Single-Domain Antibody Against FlaF: Replacements at the Interface

The target is the flagellar biosynthesis regulatory protein FlaF, from bacteria.

Target sequence: MPANPLDAYQEVEKATLTGRELEASVLMRAAMRLAELRNNWDAPGRESELDDALRYNQRIWTVFQAELLDEENPLPEEIKRNLISLSAFVDRRTFDVMAFPDADKLDILISINKNIAAGLRGEAA

The binder is a nanobody of 114 residues; both chains are numbered sequentially from their first residue.

Starting binder sequence: QVQLVETGGGLVQPGGSLRLSCTASGFTFSNSLVTWYRQAPGKQRELVAVINGNGSSTNYTDSVRGRFTISRDNTKNMVYLQMNSLKPEDTAVYYCNVVFGSSWGQGTQVTVSS

Modelled complex:
Amino acid sequence: MPANPLDAYQEVEKATLTGRELEASVLMRAAMRLAELRNNWDAPGRESELDDALRYNQRIWTVFQAELLDEENPLPEEIKRNLISLSAFVDRRTFDVMAFPDADKLDILISINKNIAAGLRGEAA
Amino acid sequence: QVQLVETGGGLVQPGGSLRLSCTASGFTFSNSLVTWYRQAPGKQRELVAVINGNGSSTNYTDSVRGRFTISRDNTKNMVYLQMNSLKPEDTAVYYCNVVFGSSWGQGTQVTVSS
Repeated sequence: MPANPLDAYQEVEKATLTGRELEASVLMRAAMRLAELRNNWDAPGRESELDDALRYNQRIWTVFQAELLDEENPLPEEIKRNLISLSAFVDRRTFDVMAFPDADKLDILISINKNIAAGLRGEAA
Repeated sequence: QVQLVETGGGLVQPGGSLRLSCTASGFTFSNSLVTWYRQAPGKQRELVAVINGNGSSTNYTDSVRGRFTISRDNTKNMVYLQMNSLKPEDTAVYYCNVVFGSSWGQGTQVTVSS
């Protein structure tokens, strides 16, 4: 246990910041996997690697959505609702790419992940 | 402070067209993903269209695909929603939004009525 209340406060604050950085980092990693496929669309194994990358991104958004529904998540409620609406858009796009693959369709998914990651890191403008 | 201002709404007949504009005062959103939402009376707010920071990628909800076009002019700090072939079900208040950068504005009313 921390020796005094200030130490306990600092440990909670660090964990909270690390949690948002972890969310941002995994969103960026998913974006980069999709970007690699975007840039190498005709490479051998693309179909299997695309499926893996899309499912990876889908899992990240599912976990993220659950965290947005958590009452203890400190994001403002309006921002949580915006992100949940965006997650529904991501899900529909993911399904569309799986059914009808097209490299251009990845661009909005990549951009969404990068933008949200920047926002979680406090870089939104 | 971030303020988003939506303009261009109005009353239009079915089949008509409107062009909505969204701008921000107090920050530049040239690298930001911008979304248009709409909310009809008694309904939840729904995402309509999205555009990435440089405008190279767009997406739409199925009900407006082929009829609406989102675009941006980053030199003017503006995002637009061109709405063609309007239907009564498009009647709503339309809002633009930058997820982490803004409060919701007042929106702009679009009414499609014969």

Every structure and every effect on binding described here is computed by a prediction model, a reasonable guess at best and not a laboratory result.

1. The first mutant carries S57H, a replacement in CDR2 of the starting design, which serves as the first reference. It is far inferior to the reference by the score. In the reference, the binder's S57 lies against the target's D107 and I108, and its side chain hydrogen-bonds to the backbone of I108. With H57 the model no longer settles on a reliable placement, so no new contacts can be read. Histidine is much larger than serine, and crowding is a plausible reason. The reference keeps S57.

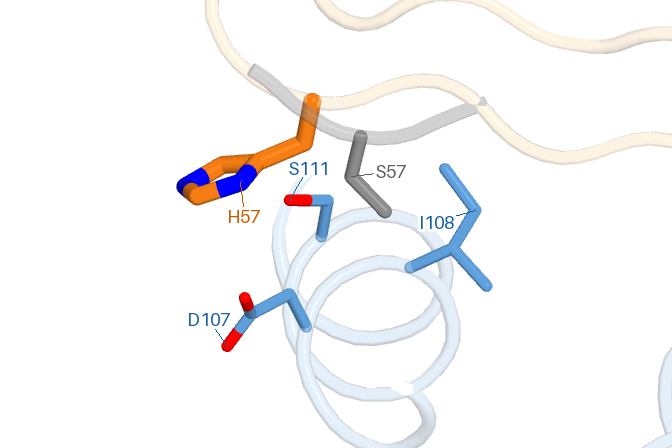
Close-up of S57H, with the old side chain in gray, the new one in orange and the target's D107, I108 and S111 in blue. Only one of the repeated predictions is pictured each time, with dashes for its possible hydrogen bonds; the text goes by what most predictions agree on, which may be fewer bonds.

2. The same CDR2 position now receives S57A. By the score, this mutant is far superior to the reference. The binder's A57 still packs against the target's D107 and I108, but it has no side-chain hydroxyl, so the hydrogen bond to the backbone of I108 is gone. Elsewhere, the binder's framework residue Y37 gains a hydrogen bond to the target's N82. A likely reason is that a small, nonpolar side chain suits this contact better than a polar one. A57 is carried forward in the new reference.

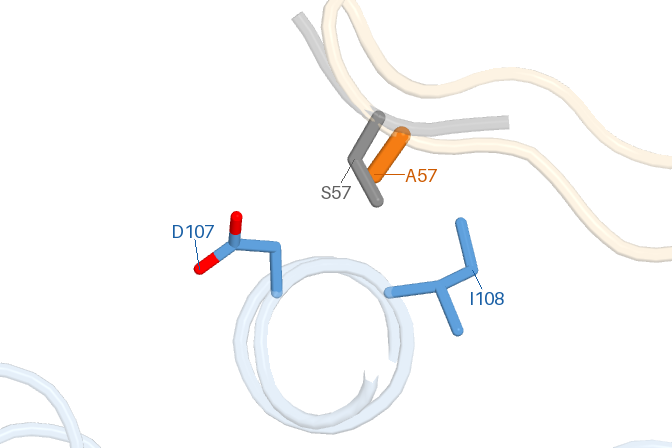
Close-up of S57A beside the target's D107 and I108.

3. The next mutant joins two replacements, T58L in CDR2 and N97L in CDR3. It proves far inferior by the score. In the reference, the backbone of the binder's T58 hydrogen-bonds to the target's R93; L58 loses that bond and only grazes R93 and I108. At position 97 little changes, since asparagine and leucine alike have only slight contact with the target's N82. Nearby in CDR3, the backbones of V99 and G101 both lose their hydrogen bonds to N82, and V99 no longer packs on the target's L86. The lost hydrogen bonds probably contribute, but the pair cannot be divided into separate effects. The reference is unchanged.

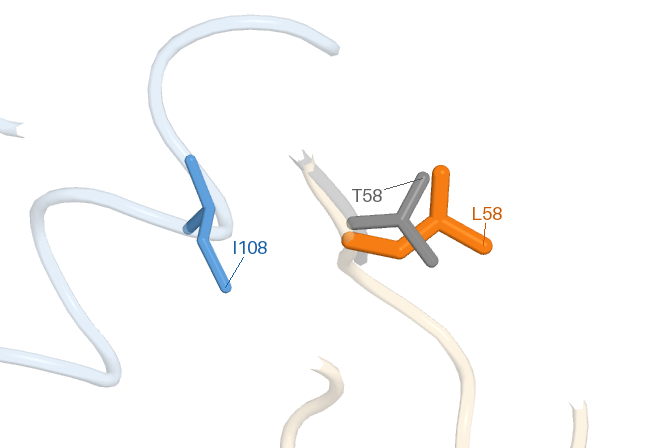
Close-up of T58L beside the target's I108.

4. Here N31Y in CDR1 is combined with S102G in CDR3. The score places the mutant far inferior to the reference. Neither original residue does much: the binder's N31 lightly touches the target's N115 and A125, and S102 lightly touches E78. Both replacements lose even that. The binder's N97 gains a hydrogen bond to the target's N82, yet the backbone bonds from V99 and G101 to that same N82 disappear, as does the packing of V99 on L86. This CDR3 disruption is the likeliest cause, though which replacement brings it about is unresolved. Neither is kept.

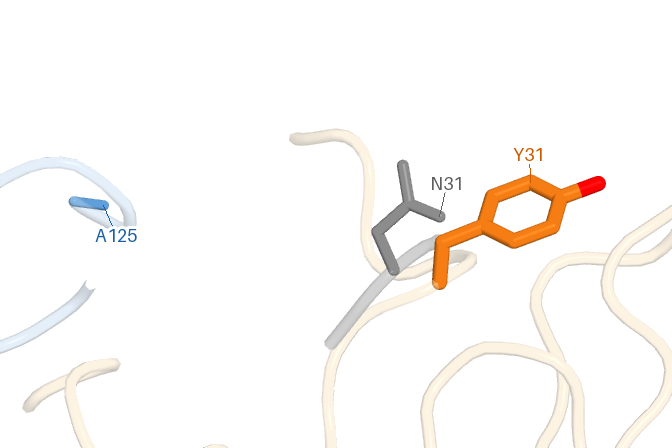
Close-up of N31Y beside the target's A125.

5. T58W puts a large aromatic side chain at position 58 of CDR2. By the score, it is level with the reference. The binder's backbone at this position keeps its hydrogen bond to the target's R93, and the CDR3 residue S102 now packs on the target's I79. Since the bond at 58 comes from the backbone, a change of side chain need not break it, which may be why so large a substitution costs so little. With no gain to carry forward, T58 stays in the reference.

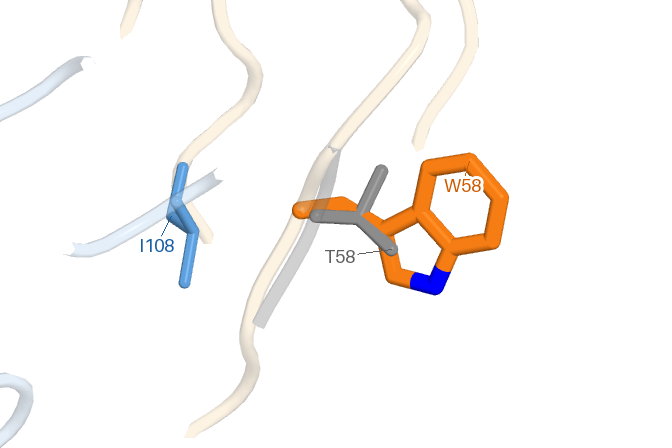
Close-up of T58W beside the target's I108.

6. L33I exchanges one CDR1 hydrophobic residue for another of the same size but different shape. The mutant is inferior to the reference by the score. Both the old leucine and the new isoleucine pack on the target's I112 and N115, and the backbone of the binder's N31 even gains a hydrogen bond to N115. The listed contacts therefore do not explain the drop; the altered branching of the side chain may matter. L33 remains.

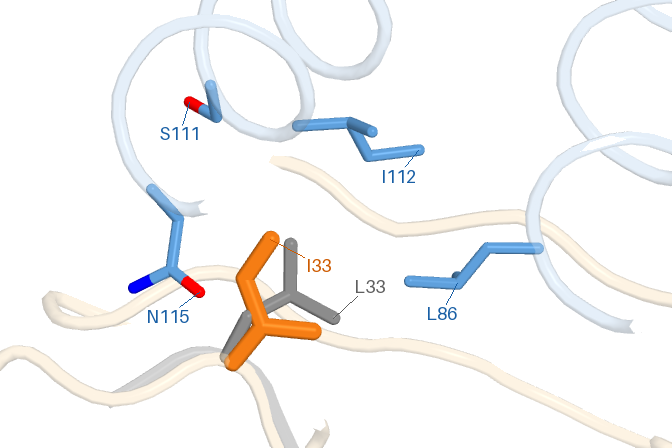
Close-up of L33I beside the target's L86, S111, I112 and N115.

7. G101A adds a single methyl group in CDR3. Judged by the score, the result is inferior. In the reference, the backbone of the binder's G101 hydrogen-bonds to the target's N82. In the mutant that bond is missing, and A101 makes only faint contact with I79 and N82. The loss of the bond is a reasonable explanation. The reference retains G101.

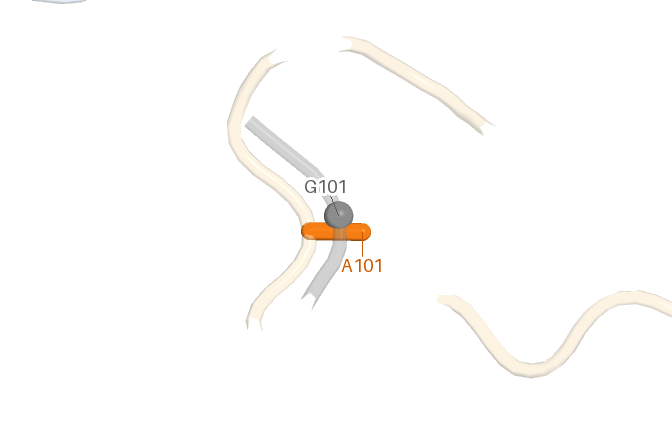
Close-up of G101A, where no target residue is close enough to be drawn.

8. V98Q replaces a hydrophobic CDR3 residue with a longer, polar one. This mutant, too, is inferior by the score. The binder's V98 has only light contact with the target's N82, and Q98 adds an equally light touch on A125. The side chain of N59, in CDR2, gains a hydrogen bond to the backbone of the target's F89, but G101 loses its backbone bond to N82. That loss probably outweighs the gain. V98 stays.

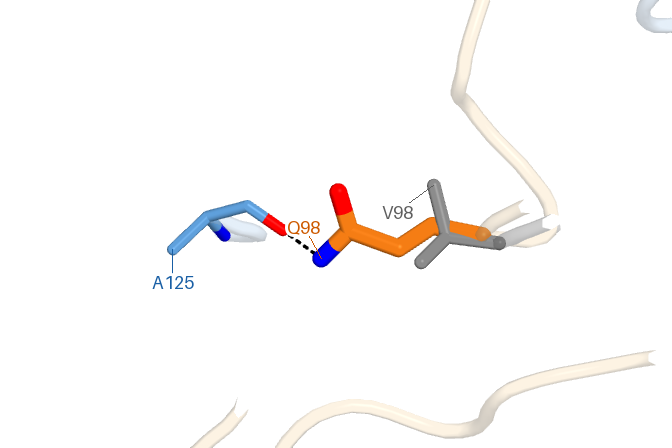
Close-up of V98Q beside the target's A125.

9. A57D in CDR2 comes together with S102F in CDR3. The mutant is far inferior by the score, despite some attractive new contacts. The binder's D57 forms a salt bridge with the target's R93, hydrogen-bonds to the backbone of I108, and still packs on D107 and I108. However, the binder's N52 loses its hydrogen bond and packing to S111, and N59 loses its hydrogen bond to R93. F102 finds no lasting contact, where S102 had lightly touched E78. One possible reason is that D57 brings a negative charge up against the target's own D107, but the share due to S102F is unknown. The reference keeps A57 and S102.

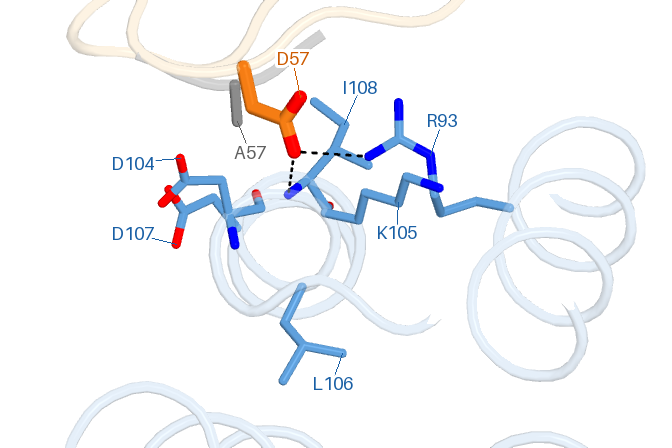
Close-up of A57D beside the target's R93, D104, K105, L106, D107 and I108.

10. This mutant pairs L33Y in CDR1 with F100M in CDR3. It is far inferior to the reference by the score. The original residues are both well occupied: the binder's L33 packs on the target's I112 and N115, while F100 packs on I79, L83, I116, G119 and L120. With both replaced, the predicted complex is too uncertain for contacts to be assigned. Methionine lacks the aromatic ring of phenylalanine, and tyrosine is bulkier and more polar than leucine; either change could be at fault. Both original residues stay.

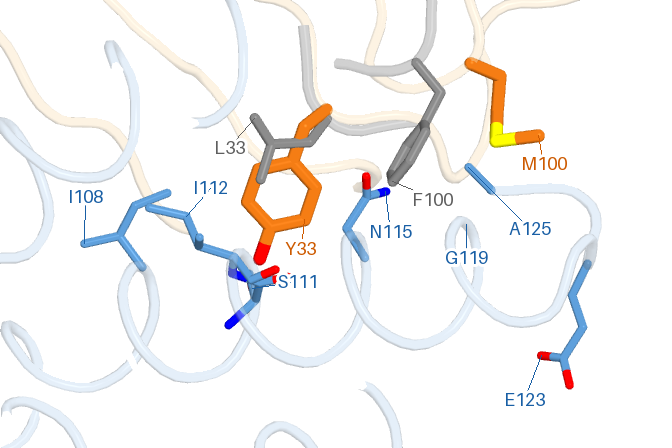
Close-up of F100M and L33Y, laid onto the earlier design's pose, with the target's I108, S111, I112, N115, G119, E123 and A125.

11. G53P swaps the most flexible residue for the most rigid one, in CDR2. By the score, the mutant is superior to the reference. The binder's G53 has no lasting contact with the target, whereas P53 packs on the target's N115. The added contact is a likely reason for the gain. P53 joins A57 in the new reference.

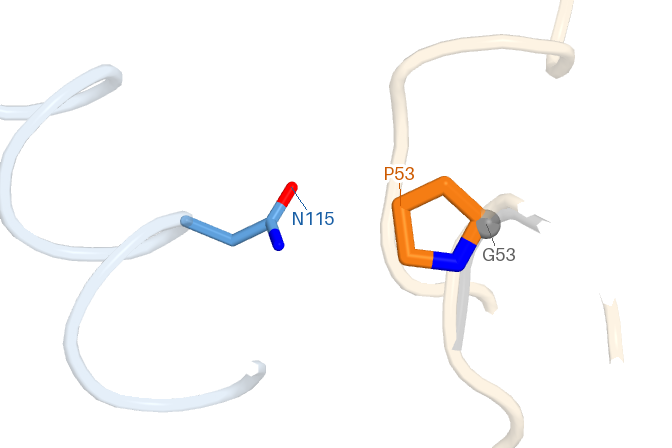
Close-up of G53P beside the target's N115.

12. N31L returns to CDR1, this time with one replacement alone. The score makes it inferior to the reference. The binder's N31 only brushes the target's N115, while L31 packs on A124. On paper that is a better contact, so the contacts do not account for the result. N31 is retained.

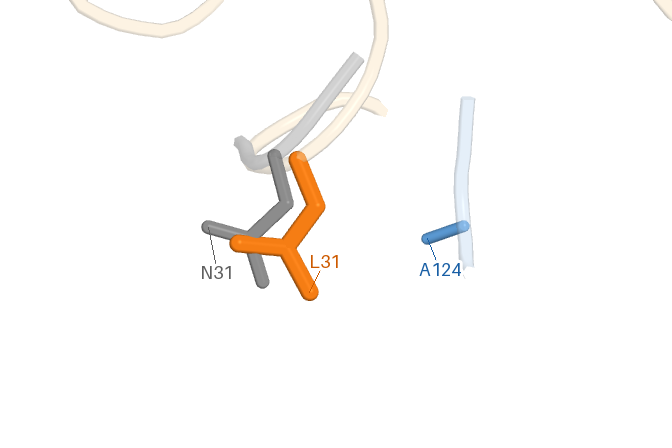
Close-up of N31L beside the target's A124.

13. F100S removes the aromatic ring from the CDR3 position that packs on the target's I79, L83, I116, G119 and L120. The mutant is far inferior by the score. The model cannot place it dependably, and no contacts can be given for S100. A small, polar serine is presumably unable to fill a largely hydrophobic site. F100 stays in the reference.

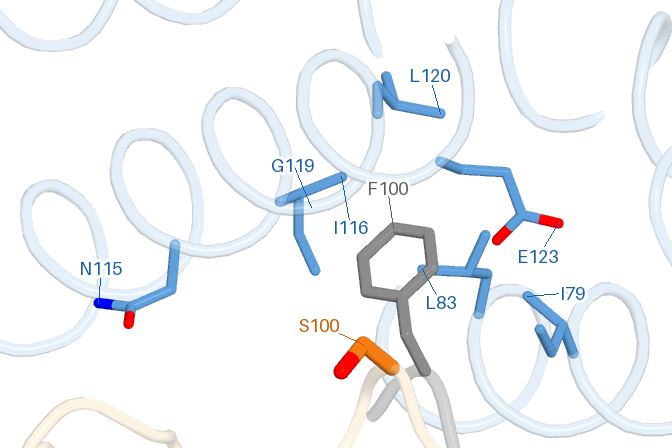
Close-up of F100S, laid onto the earlier design's pose, with the target's I79, L83, N115, I116, G119, L120 and E123.

14. V99A trims the neighboring CDR3 side chain. By the score, this is far inferior. The binder's V99 packs on the target's L83, L86 and I116, and its backbone hydrogen-bonds to N82. A99 has only weak contact with I79, N82, L83, N115 and I116, and the bond is lost. Two gains, a backbone hydrogen bond from N31 to N115 and packing of L33 on L86, do not make up for it. The smaller side chain probably leaves too little hydrophobic contact. V99 is kept.

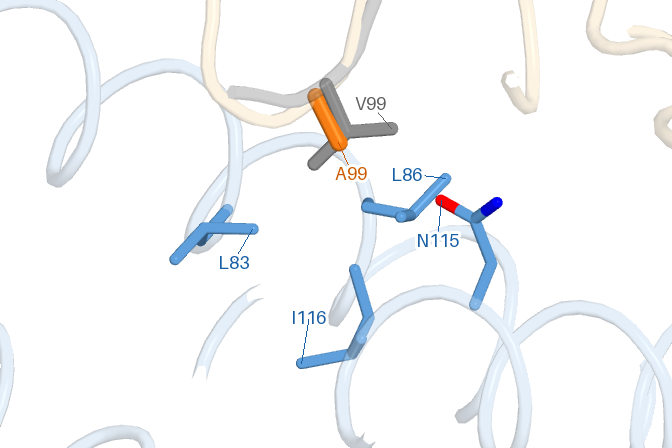
Close-up of V99A beside the target's L83, L86, N115 and I116.

15. N52S and N59G together shorten two CDR2 side chains. The mutant is superior to the reference by the score, although its contacts look poorer. The binder's N52 had packed on and hydrogen-bonded to the target's S111; S52 merely skims I108 and S111. N59 had packed on F89 and I108 and hydrogen-bonded to R93; G59 touches all three only lightly. The binder's T61 also stops packing on F89. The contacts do not explain the gain, and the two replacements cannot be credited separately. Both enter the new reference.

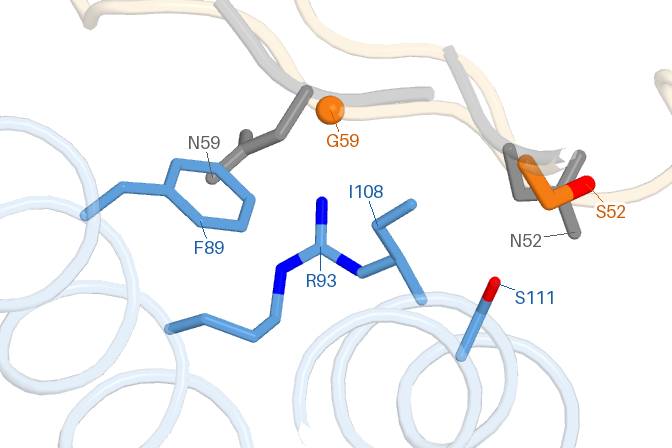
Close-up of N59G and N52S beside the target's F89, R93, I108 and S111.

16. F100W and G101A change two adjacent CDR3 residues. By the score, the mutant is on a par with the reference. The binder's W100 keeps the contacts of F100 with the target's I79, I116, G119 and L120, adds L83 and A124, and hydrogen-bonds to N115. The backbone of A101 holds its hydrogen bond to N82, and S102 gains packing on I79. Another large aromatic side chain evidently can occupy this site, at least in this combination. The reference does not change.

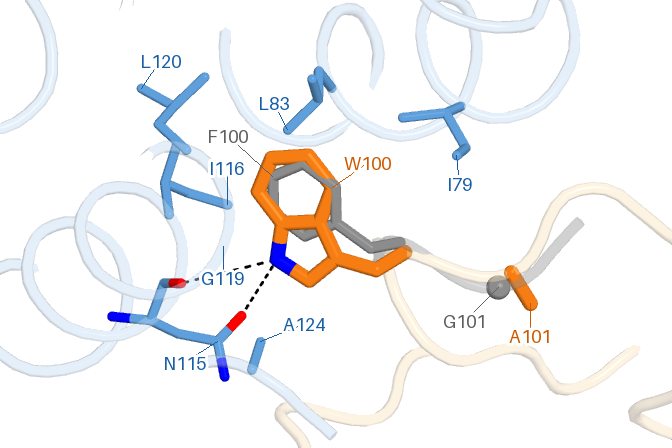
Close-up of F100W and G101A beside the target's I79, L83, N115, I116, G119, L120 and A124.

The best design overall is therefore the reference from paragraph 15, with N52S, G53P, S57A and N59G. By the score it is far superior to the starting design, and its predicted interface is confident.

Final binder sequence: QVQLVETGGGLVQPGGSLRLSCTASGFTFSNSLVTWYRQAPGKQRELVAVISPNGSATGYTDSVRGRFTISRDNTKNMVYLQMNSLKPEDTAVYYCNVVFGSSWGQGTQVTVSS

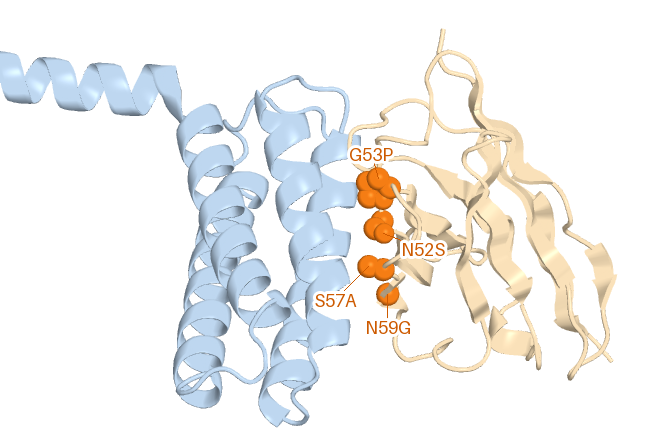
The whole final complex, with the target in pale blue, the binder in pale orange and the side chains that differ from the start as orange spheres.

What does this target want from a binder? The predictions favor a hydrophobic CDR3 set against its helices. Position 100 calls for a large aromatic side chain, to pack on the target's I79, I116, G119 and L120: serine fails there, methionine fails alongside L33Y, and tryptophan holds level alongside G101A. Position 99 favors valine over the smaller alanine. The backbones of 99 and 101 should keep their hydrogen bonds to N82; G101A alone loses one and scores worse, but beside F100W it keeps the bond and costs nothing clear.

In CDR1, leucine at 33 is preferred to isoleucine, and asparagine at 31 to leucine. In CDR2, position 57 wants something small and nonpolar beside D107 and I108: alanine surpasses serine, histidine does badly, and aspartate does badly in company with S102F. Proline at 53 is favored over glycine. Short side chains at 52 and 59 are favored as a pair, for reasons that remain unclear. Position 58 tolerates tryptophan.

The framework also contributes to the final model, through a salt bridge from the binder's R45 to the target's E78, a hydrogen bond from W104 to E78, and packing of L47 on S85 and L86. None of these was varied, so their importance is untested. Above all, the predictions advise against shrinking the hydrophobic side chains of CDR3, crowding position 57, or counting a new contact as a gain before checking what is lost elsewhere.